Reading the interface of a minibinder against a YkgJ family protein

The starting design is a 67-residue minibinder built from beta strands. It lays one strand alongside a strand of its target, a YkgJ family cysteine cluster protein from Phenylobacterium sp., and rests the adjoining sheet against a target helix. All structures and effects on binding described here are computed, not measured.

Target sequence: MTSDGAVQEPVRLSAGGPALGALSTGRVTLVLGGEAVDFELTVPAGPASIEDLLPIFHGLSDLMGDRAIARAAAAGQTLSCKAGCGACCSQLVPVSASEALALAHLVAAMPQPRQAEVRARFDAVLRALAEAGLLDRLSGDGDMRDLGIDYFRLGLACPFLENQSCSIHSDRPTSCREYLVTSPAAACAAPTATTIDLLPLDGDPSRALLKAEAAIGWSPLVLALTLEDQDRPSGRELSGPELLGELLRGL

Starting binder sequence: MLRVEVDDDGYIAVYNDDGELIKEVKVDSDPVLYIYSDDDDDDVVIIRSGNEIVIVYDDGLTLTFRN

The predicted pose of the binder on its target:
């Protein structure tokens, strides 16, 4: 619920990661669902990578998800199966090259024995994909929707799922933050040949990231730890303001 | 292609291909303009004036940064 007659504070989001040097704060107004929304976005003033800007895109995904949930609730829609249930953590999650790299860095930074446990879960998923004949298809030029359905039917738990909860919740890639399923409850309880529909969002930060790295292409989250050198994102070639502008155009 | 006009009142105006004004920037002194256009890249104008940077895209997206 928002007060349309009151002064609106801008949405504030910031780059993150290792020491970034000098920062610069920019103002931008995005039109989301026909509504002007003001942002203050803080980025490195000098050369930046997409990985540096991921926290901004995580925040954008969260915002668009929150707005979609609010619209669904106002329209009386039932949200009995939401993001975070077991079925959601069995989805084929597409990530951009920079998101895959960020996940690899996140796992590498985990203390032992947790790091080894997470890597073992990634390895188990790879073995299951190979046994199902899906691993080669995920490396090919297949339709993401068809691959997603076949992947979902395998029922593989995300390597980050622990105790029925995402163990990297604050570091989830954009796709996971945007995955909001309209229910009927039957689709969540018996995910067979039924197509799962997503709540419409005011924009798709995950798509913006994929567009920015289209030359490399998308990667399944479960393959993030096997990213090869030729599929790694470019270094820091643009300043933070320039890079942010380029990425926001993909929204 | 973006068009840029500098007027006597200390403003820089950026127009799109249709002649529509996208952004007008008040500049104090000695602005530096970068204009980029390519078949494969987006058209963009970057205006640096003082400690302010304004980035204007041909689709209307505008970002204003202070250093």
């Amino acid at each position: 619920m928002t007060s349309d007659g009151a002064v609106q504070e801008p949405v504030r989001l910031s780059a993150g990661g290792p020491a970034l040097g000098a920062l610069s704060t920019g103002r931008v107004t995005l039109v989301l669902g026909g509504e002007a929304v003001d942002f203050e976005l803080t980025v490195p003033a000098g050369p930046a990578s997409i990985e540096d800007l991921l926290p901004i895109f995580h925040g954008l995904s969260d915002l668009m998800g929150d707005r979609a949930i609010a619209r669904a609730a106002a329209a009386g829609q039932t949200l009995s199966c939401k993001a975070g249930c077991g079925a959601c953590c069995s989805q084929l999650v597409p990530v951009s090259a920079s998101e895959a790299l960020a996940l690899a860095h996140l796992v590498a930074a985990m203390p032992q024995p947790r790091q080894a446990e997470v890597r073992a879960r990634f390895d188990a998923v790879l073995r299951a994909l190979a046994e199902a004949g899906l691993l080669d298809r995920l490396s090919g030029d297949g339709d993401m929707r068809d691959l997603g359905i076949d992947y979902f039917r395998l029922g593989l738990a995300c390597p980050f799922l622990e105790n029925q909860s995402c163990s990297i919740h604050s570091d989830r890639p954009t796709s996971c933050r945007e995955y909001l399923v309209t229910s009927p409850a039957a689709a969540c309880a018996a995910p067979t040949a039924t197509t799962i529909d997503l709540l419409p969002l005011d924009g798709d930060p995950s798509r913006a990231l994929l567009k920015a790295e289209a030359a490399i292409g998308w990667s399944p989250l479960v393959l993030a730890l096997t990213l090869e050198d030729q599929d790694r994102p470019s270094g820091r070639e643009l300043s933070g303001p320039e890079l942010l502008g380029e990425l926001l155009r993909g929204l | 292609m973006l068009r840029v006009e500098v007027d006597d009142d200390g403003y820089i105006a950026v127009y799109n291909d249709d002649g529509e004004l996208i952004k007008e920037v008040k500049v104090d002194s000695d602005p530096v303009l970068y204009i980029y256009s390519d078949d494969d890249d987006d058209d963009v104008v970057i205006i640096r004036s003082g400690n302010e940077i304004v980035i204007v895209y041909d689709d209307g997206l505008t970002l204003t940064f202070r250093n």

On binder strand 7, T64 and R66 make backbone hydrogen bonds with target R27 and T25, while L61, L63 and F65 lie against the target's strand and helix. Binder strands 5 and 6 face the helix, and binder D42, D58 and D59 form salt bridges with its R249. Each variant is compared with the reference, meaning the best design so far. Substitutions always refer to the binder.

The first variant is D42->G + I46->V + Y57->F + N67->F. Originally, D42 pairs with target R249, I46 touches target E242, and Y57 covers target G245, E246 and R249 while hydrogen bonding to E246. N67 has no steady contact. With these substitutions, the binder is predicted to fall far short of the reference, and it cannot be placed reliably. Losing a charge and the tyrosine hydroxyl may contribute, but no single change can be blamed.

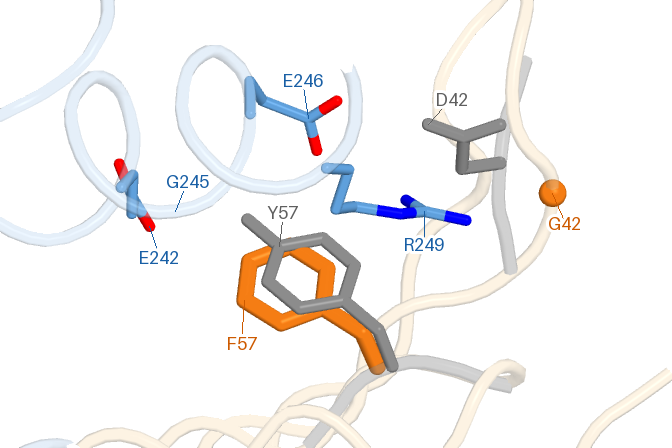
Y57->F and D42->G are shown with target E242, G245, E246 and R249, with old side chains in gray, new ones in orange and target residues in blue. Throughout, dashed lines are the polar contacts of just the one model drawn; only those that persist from model to model count as bonds in the text.

D59->E lengthens a loop acid that pairs with target R249. Predicted binding is about equal to that of the reference, which stays. The glutamate keeps the salt bridge and rests against the arginine, while hydrogen bonds from binder Y57 to target E246 and binder R66 to target T25 drop out. Either acid seems to serve here.

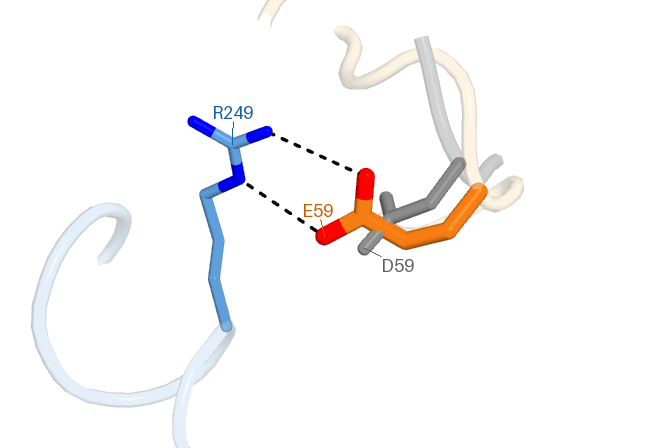
D59->E is shown with target R249.

L63->Q puts an amide in place of a leucine nestled against target V28, L244 and G245. Its predicted effect is to weaken binding greatly, and no dependable binding arrangement emerges. Burying a polar group in this nonpolar patch probably costs hydrogen bonds to water that the target cannot replace.

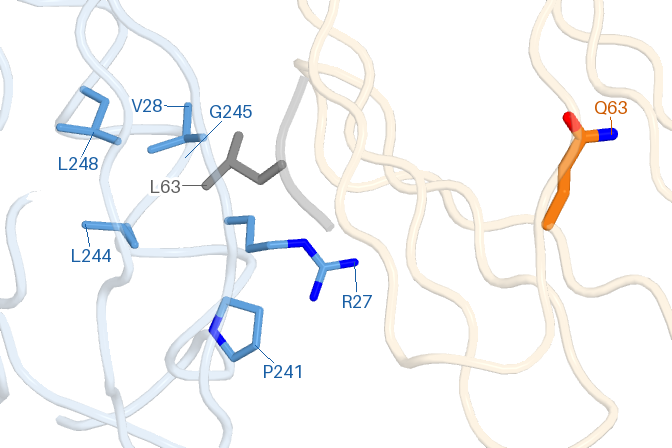
L63->Q is overlaid on the earlier design's pose, with target R27, V28, P241, L244, G245 and L248.

I12->V trims a strand 2 residue with no steady target contact. This variant is expected to bind about as well as the reference and is not kept. The valine also stays clear of the target, which may explain why one methyl group matters so little.

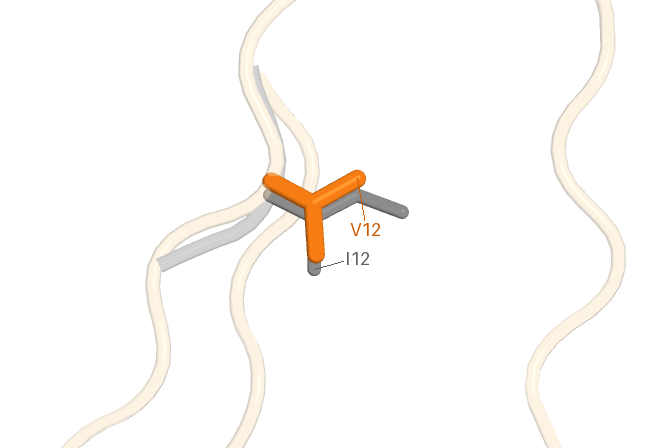
I12->V is shown, with no target residue near enough to draw.

D58->Q neutralizes another loop partner of target R249. With it in place, the binder appears to match the reference in predicted binding, so the starting design stands. Both Q58 and binder D59 now lack a salt bridge to R249, suggesting that this arginine has more acidic partners than it needs.

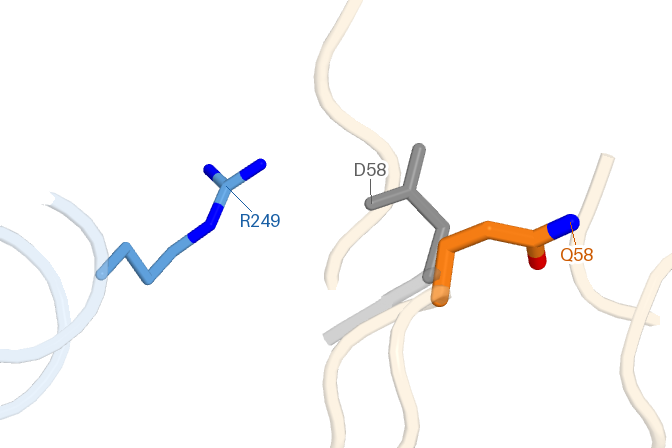
D58->Q is shown with target R249.

In K23->V + I46->K + I53->F + D59->E, the original I46 touches target E242 and D59 pairs with target R249, while K23 and I53 have no steady contacts. Predicted binding is far better, and this variant becomes the reference. K46 keeps the contact with E242 and adds a salt bridge, and F53 reaches target P241 and E242. E59 still pairs with R249, and binder D38 replaces D58 as a partner of that arginine. A complementary charge and a ring covering more of the helix are plausible causes, though neither is tested alone.

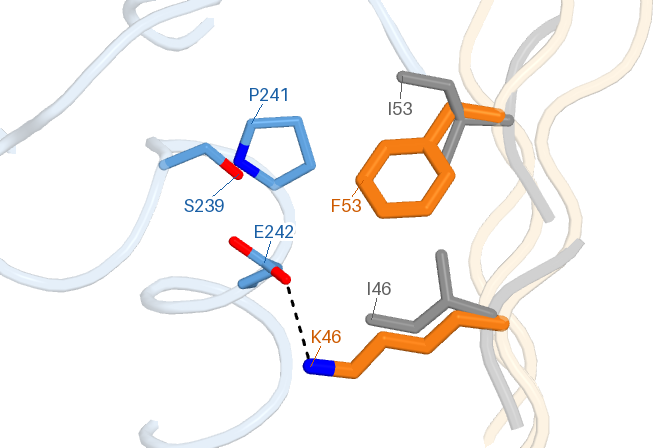
I53->F and I46->K are shown with target S239, P241 and E242.

L61->V shortens a side chain lying against target L248 and R249. The modelled effect is weaker binding, so leucine stays. Valine touches target L30 instead, apparently lacking the reach to hold the helix.

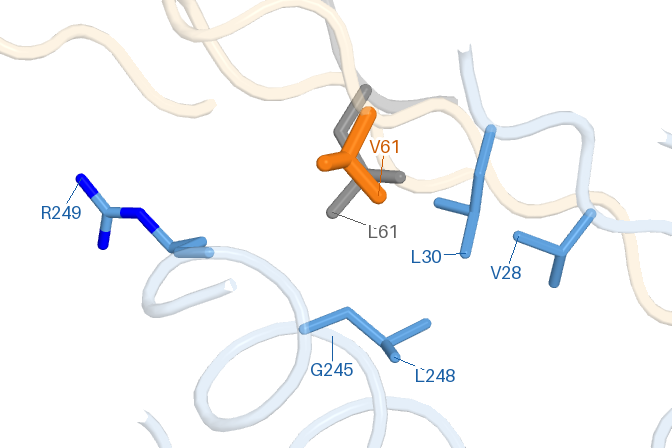
L61->V is shown with target V28, L30, G245, L248 and R249.

I55->W enlarges a strand 6 residue seated on target P241 and E242. The variant is predicted to be a much weaker binder than the reference. Tryptophan retains only E242. Binder Y57 loses its hydrogen bonds to target E246 and binder E59 its salt bridge, although binder F65 gains contact with target L244. The bulky indole probably disturbs how the sheet sits on the helix.

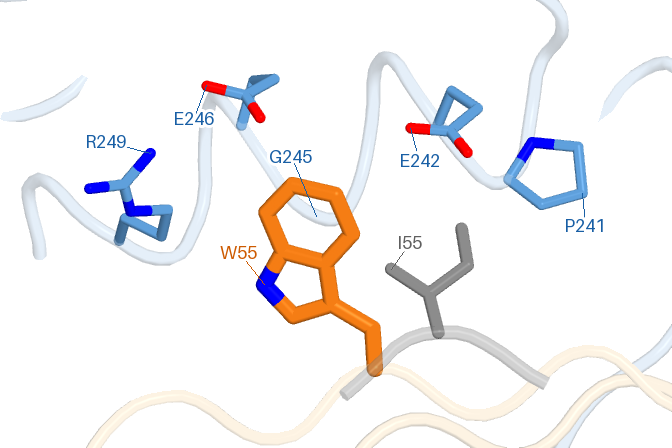
I55->W is shown with target P241, E242, G245, E246 and R249.

F65->S removes a ring that touches target S24, T25, G26, V43 and P241. With serine there, the binder is expected to underperform the reference by a wide margin, and its position on the target becomes uncertain. A small polar group presumably cannot fill the space between the target's strands and helix.

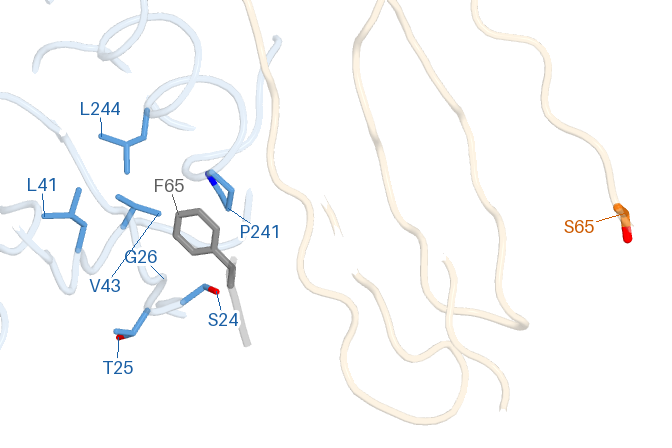
F65->S is overlaid on the earlier design's pose, with target S24, T25, G26, L41, V43, P241 and L244.

Among the residues replaced in I12->V + S29->P + Y34->E + T64->V, only T64 has a steady contact, its backbone hydrogen bond with target R27. Computed binding is about level with the reference, and the set is not adopted. V64 keeps that bond, which needs no side-chain atoms. Elsewhere, binder D43 takes over from D38 at target R249, and binder D38 and D41 approach the like charges of target E242 and E246.

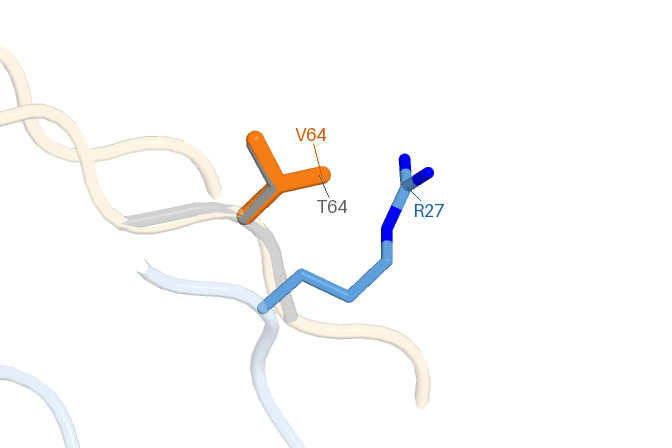
T64->V is shown with target R27.

V44->I adds a carbon to a strand 5 residue that only grazes target R249. The substitution is predicted to strengthen binding, and it joins the reference. Isoleucine brushes target E246 as well as R249. It may fill the edge of the interface better, but such light contacts do not fully explain the gain.

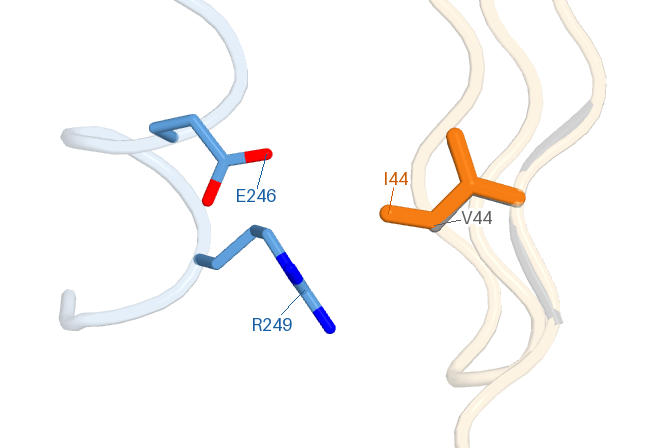
V44->I is shown with target E246 and R249.

G10->L adds a side chain on strand 2, where glycine makes no steady target contact. This variant is modelled as a far weaker binder. Leucine makes no steady contact either, yet binder D38 and D42 lose their salt bridges to target R249, and binder Y57 loses a hydrogen bond to target E246. The binder's own fold may need glycine's small size or backbone freedom here.

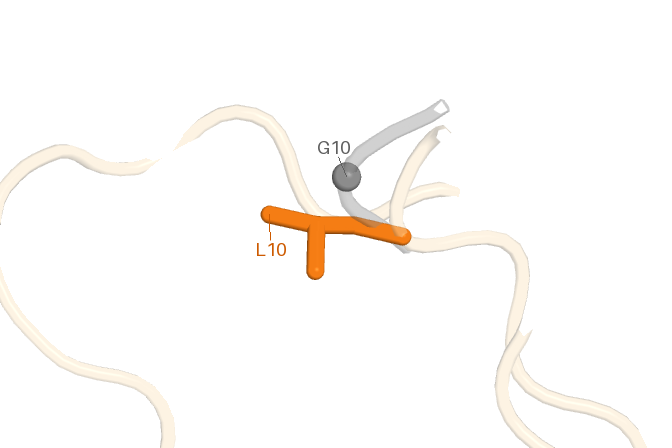
G10->L is shown, with no target residue near enough to draw.

Y57->E replaces a tyrosine that lies on target G245 and R249 and hydrogen bonds to target E246, including its backbone. With glutamate in place, the binder is predicted to trail the reference badly. E57 only skims R249, and binder D42 loses its salt bridge there. Binder K46 shifts from target E242 to E246, binder R48 pairs with E242, and binder I55 meets G245. These new contacts apparently cannot replace the ring and its hydroxyl, and E246 may repel the added acid.

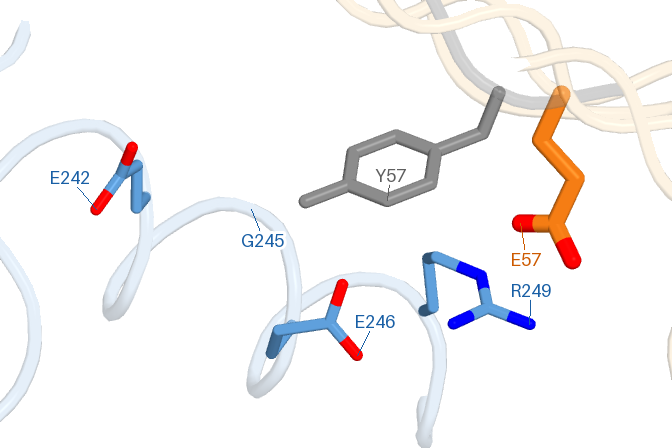
Y57->E is shown with target E242, G245, E246 and R249.

In D28->L + D30->N + T62->V + T64->V, the two loop aspartates have no steady contacts, T62 lightly touches target R27, V28 and T29, and T64 makes the backbone bond with R27. Predicted binding is far worse than the reference's. Both valines keep the threonines' contacts, but binder R66 loses its backbone bond to target T25. T64->V was tolerated in an earlier combination, which casts suspicion on the other three without isolating a cause.

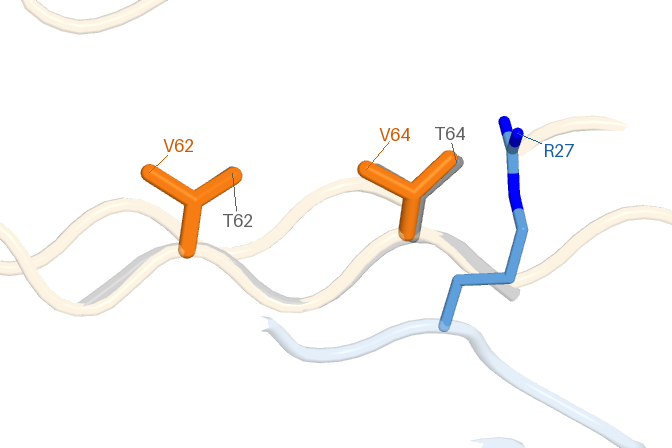
T64->V and T62->V are shown with target R27.

S29->P alters a loop serine with no steady target contact. Its computed effect is to weaken binding, so it is not kept. Proline also stays off the target, and the contacts offer no explanation. The same substitution was tolerated alongside three others on an earlier reference, so any cost of stiffening this loop seems to depend on context.

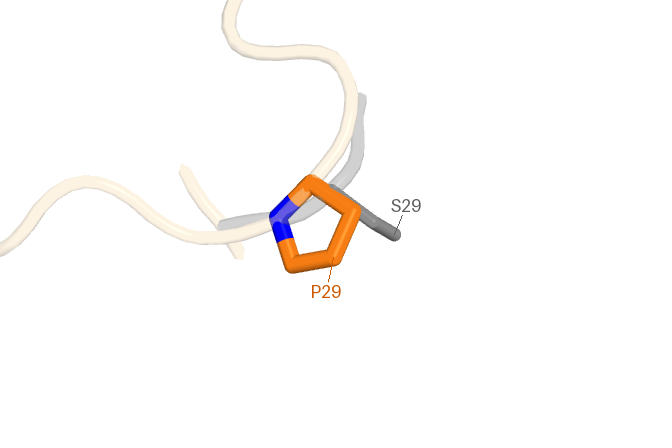
S29->P is shown, with no target residue near enough to draw.

The best design overall carries K23->V + V44->I + I46->K + I53->F + D59->E. It is predicted to bind far better than the starting design, with a confidently modelled interface.

Final binder sequence: MLRVEVDDDGYIAVYNDDGELIVEVKVDSDPVLYIYSDDDDDDIVKIRSGNEFVIVYDEGLTLTFRN

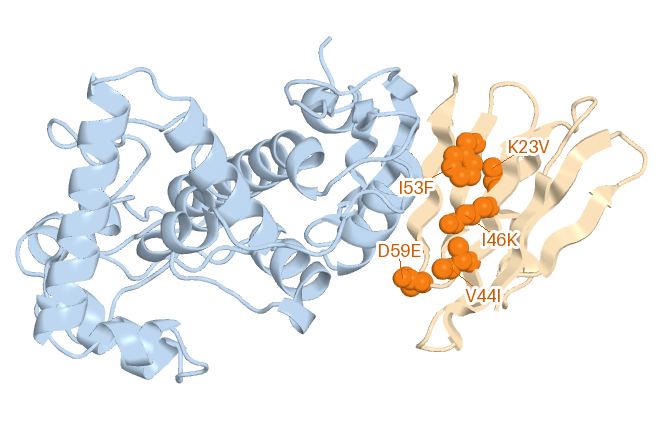
The final complex is shown with the target in pale blue, the binder in pale orange and the side chains that differ from the start as orange spheres.

The predictions favor a binder that pairs its backbone at positions 64 and 66 with target R27 and T25, and supports that pairing with sizeable nonpolar side chains: leucine at 61 and 63, and phenylalanine at 65. Over the target helix they favor isoleucine at binder position 55, tyrosine at 57 and isoleucine over valine at 44. Phenylalanine at 53 and lysine at 46, facing target P241 and E242, are favored as part of a group of changes. Acids at binder positions 38, 42 and 59 complement target R249, although not every salt bridge to it seems necessary. The predictions argue against polar replacements at binder positions 63 and 65, a shorter side chain at 61, tryptophan's bulk at 55 and an acid at 57. Away from the interface, they favor keeping binder G10 and treating proline at 29 with caution.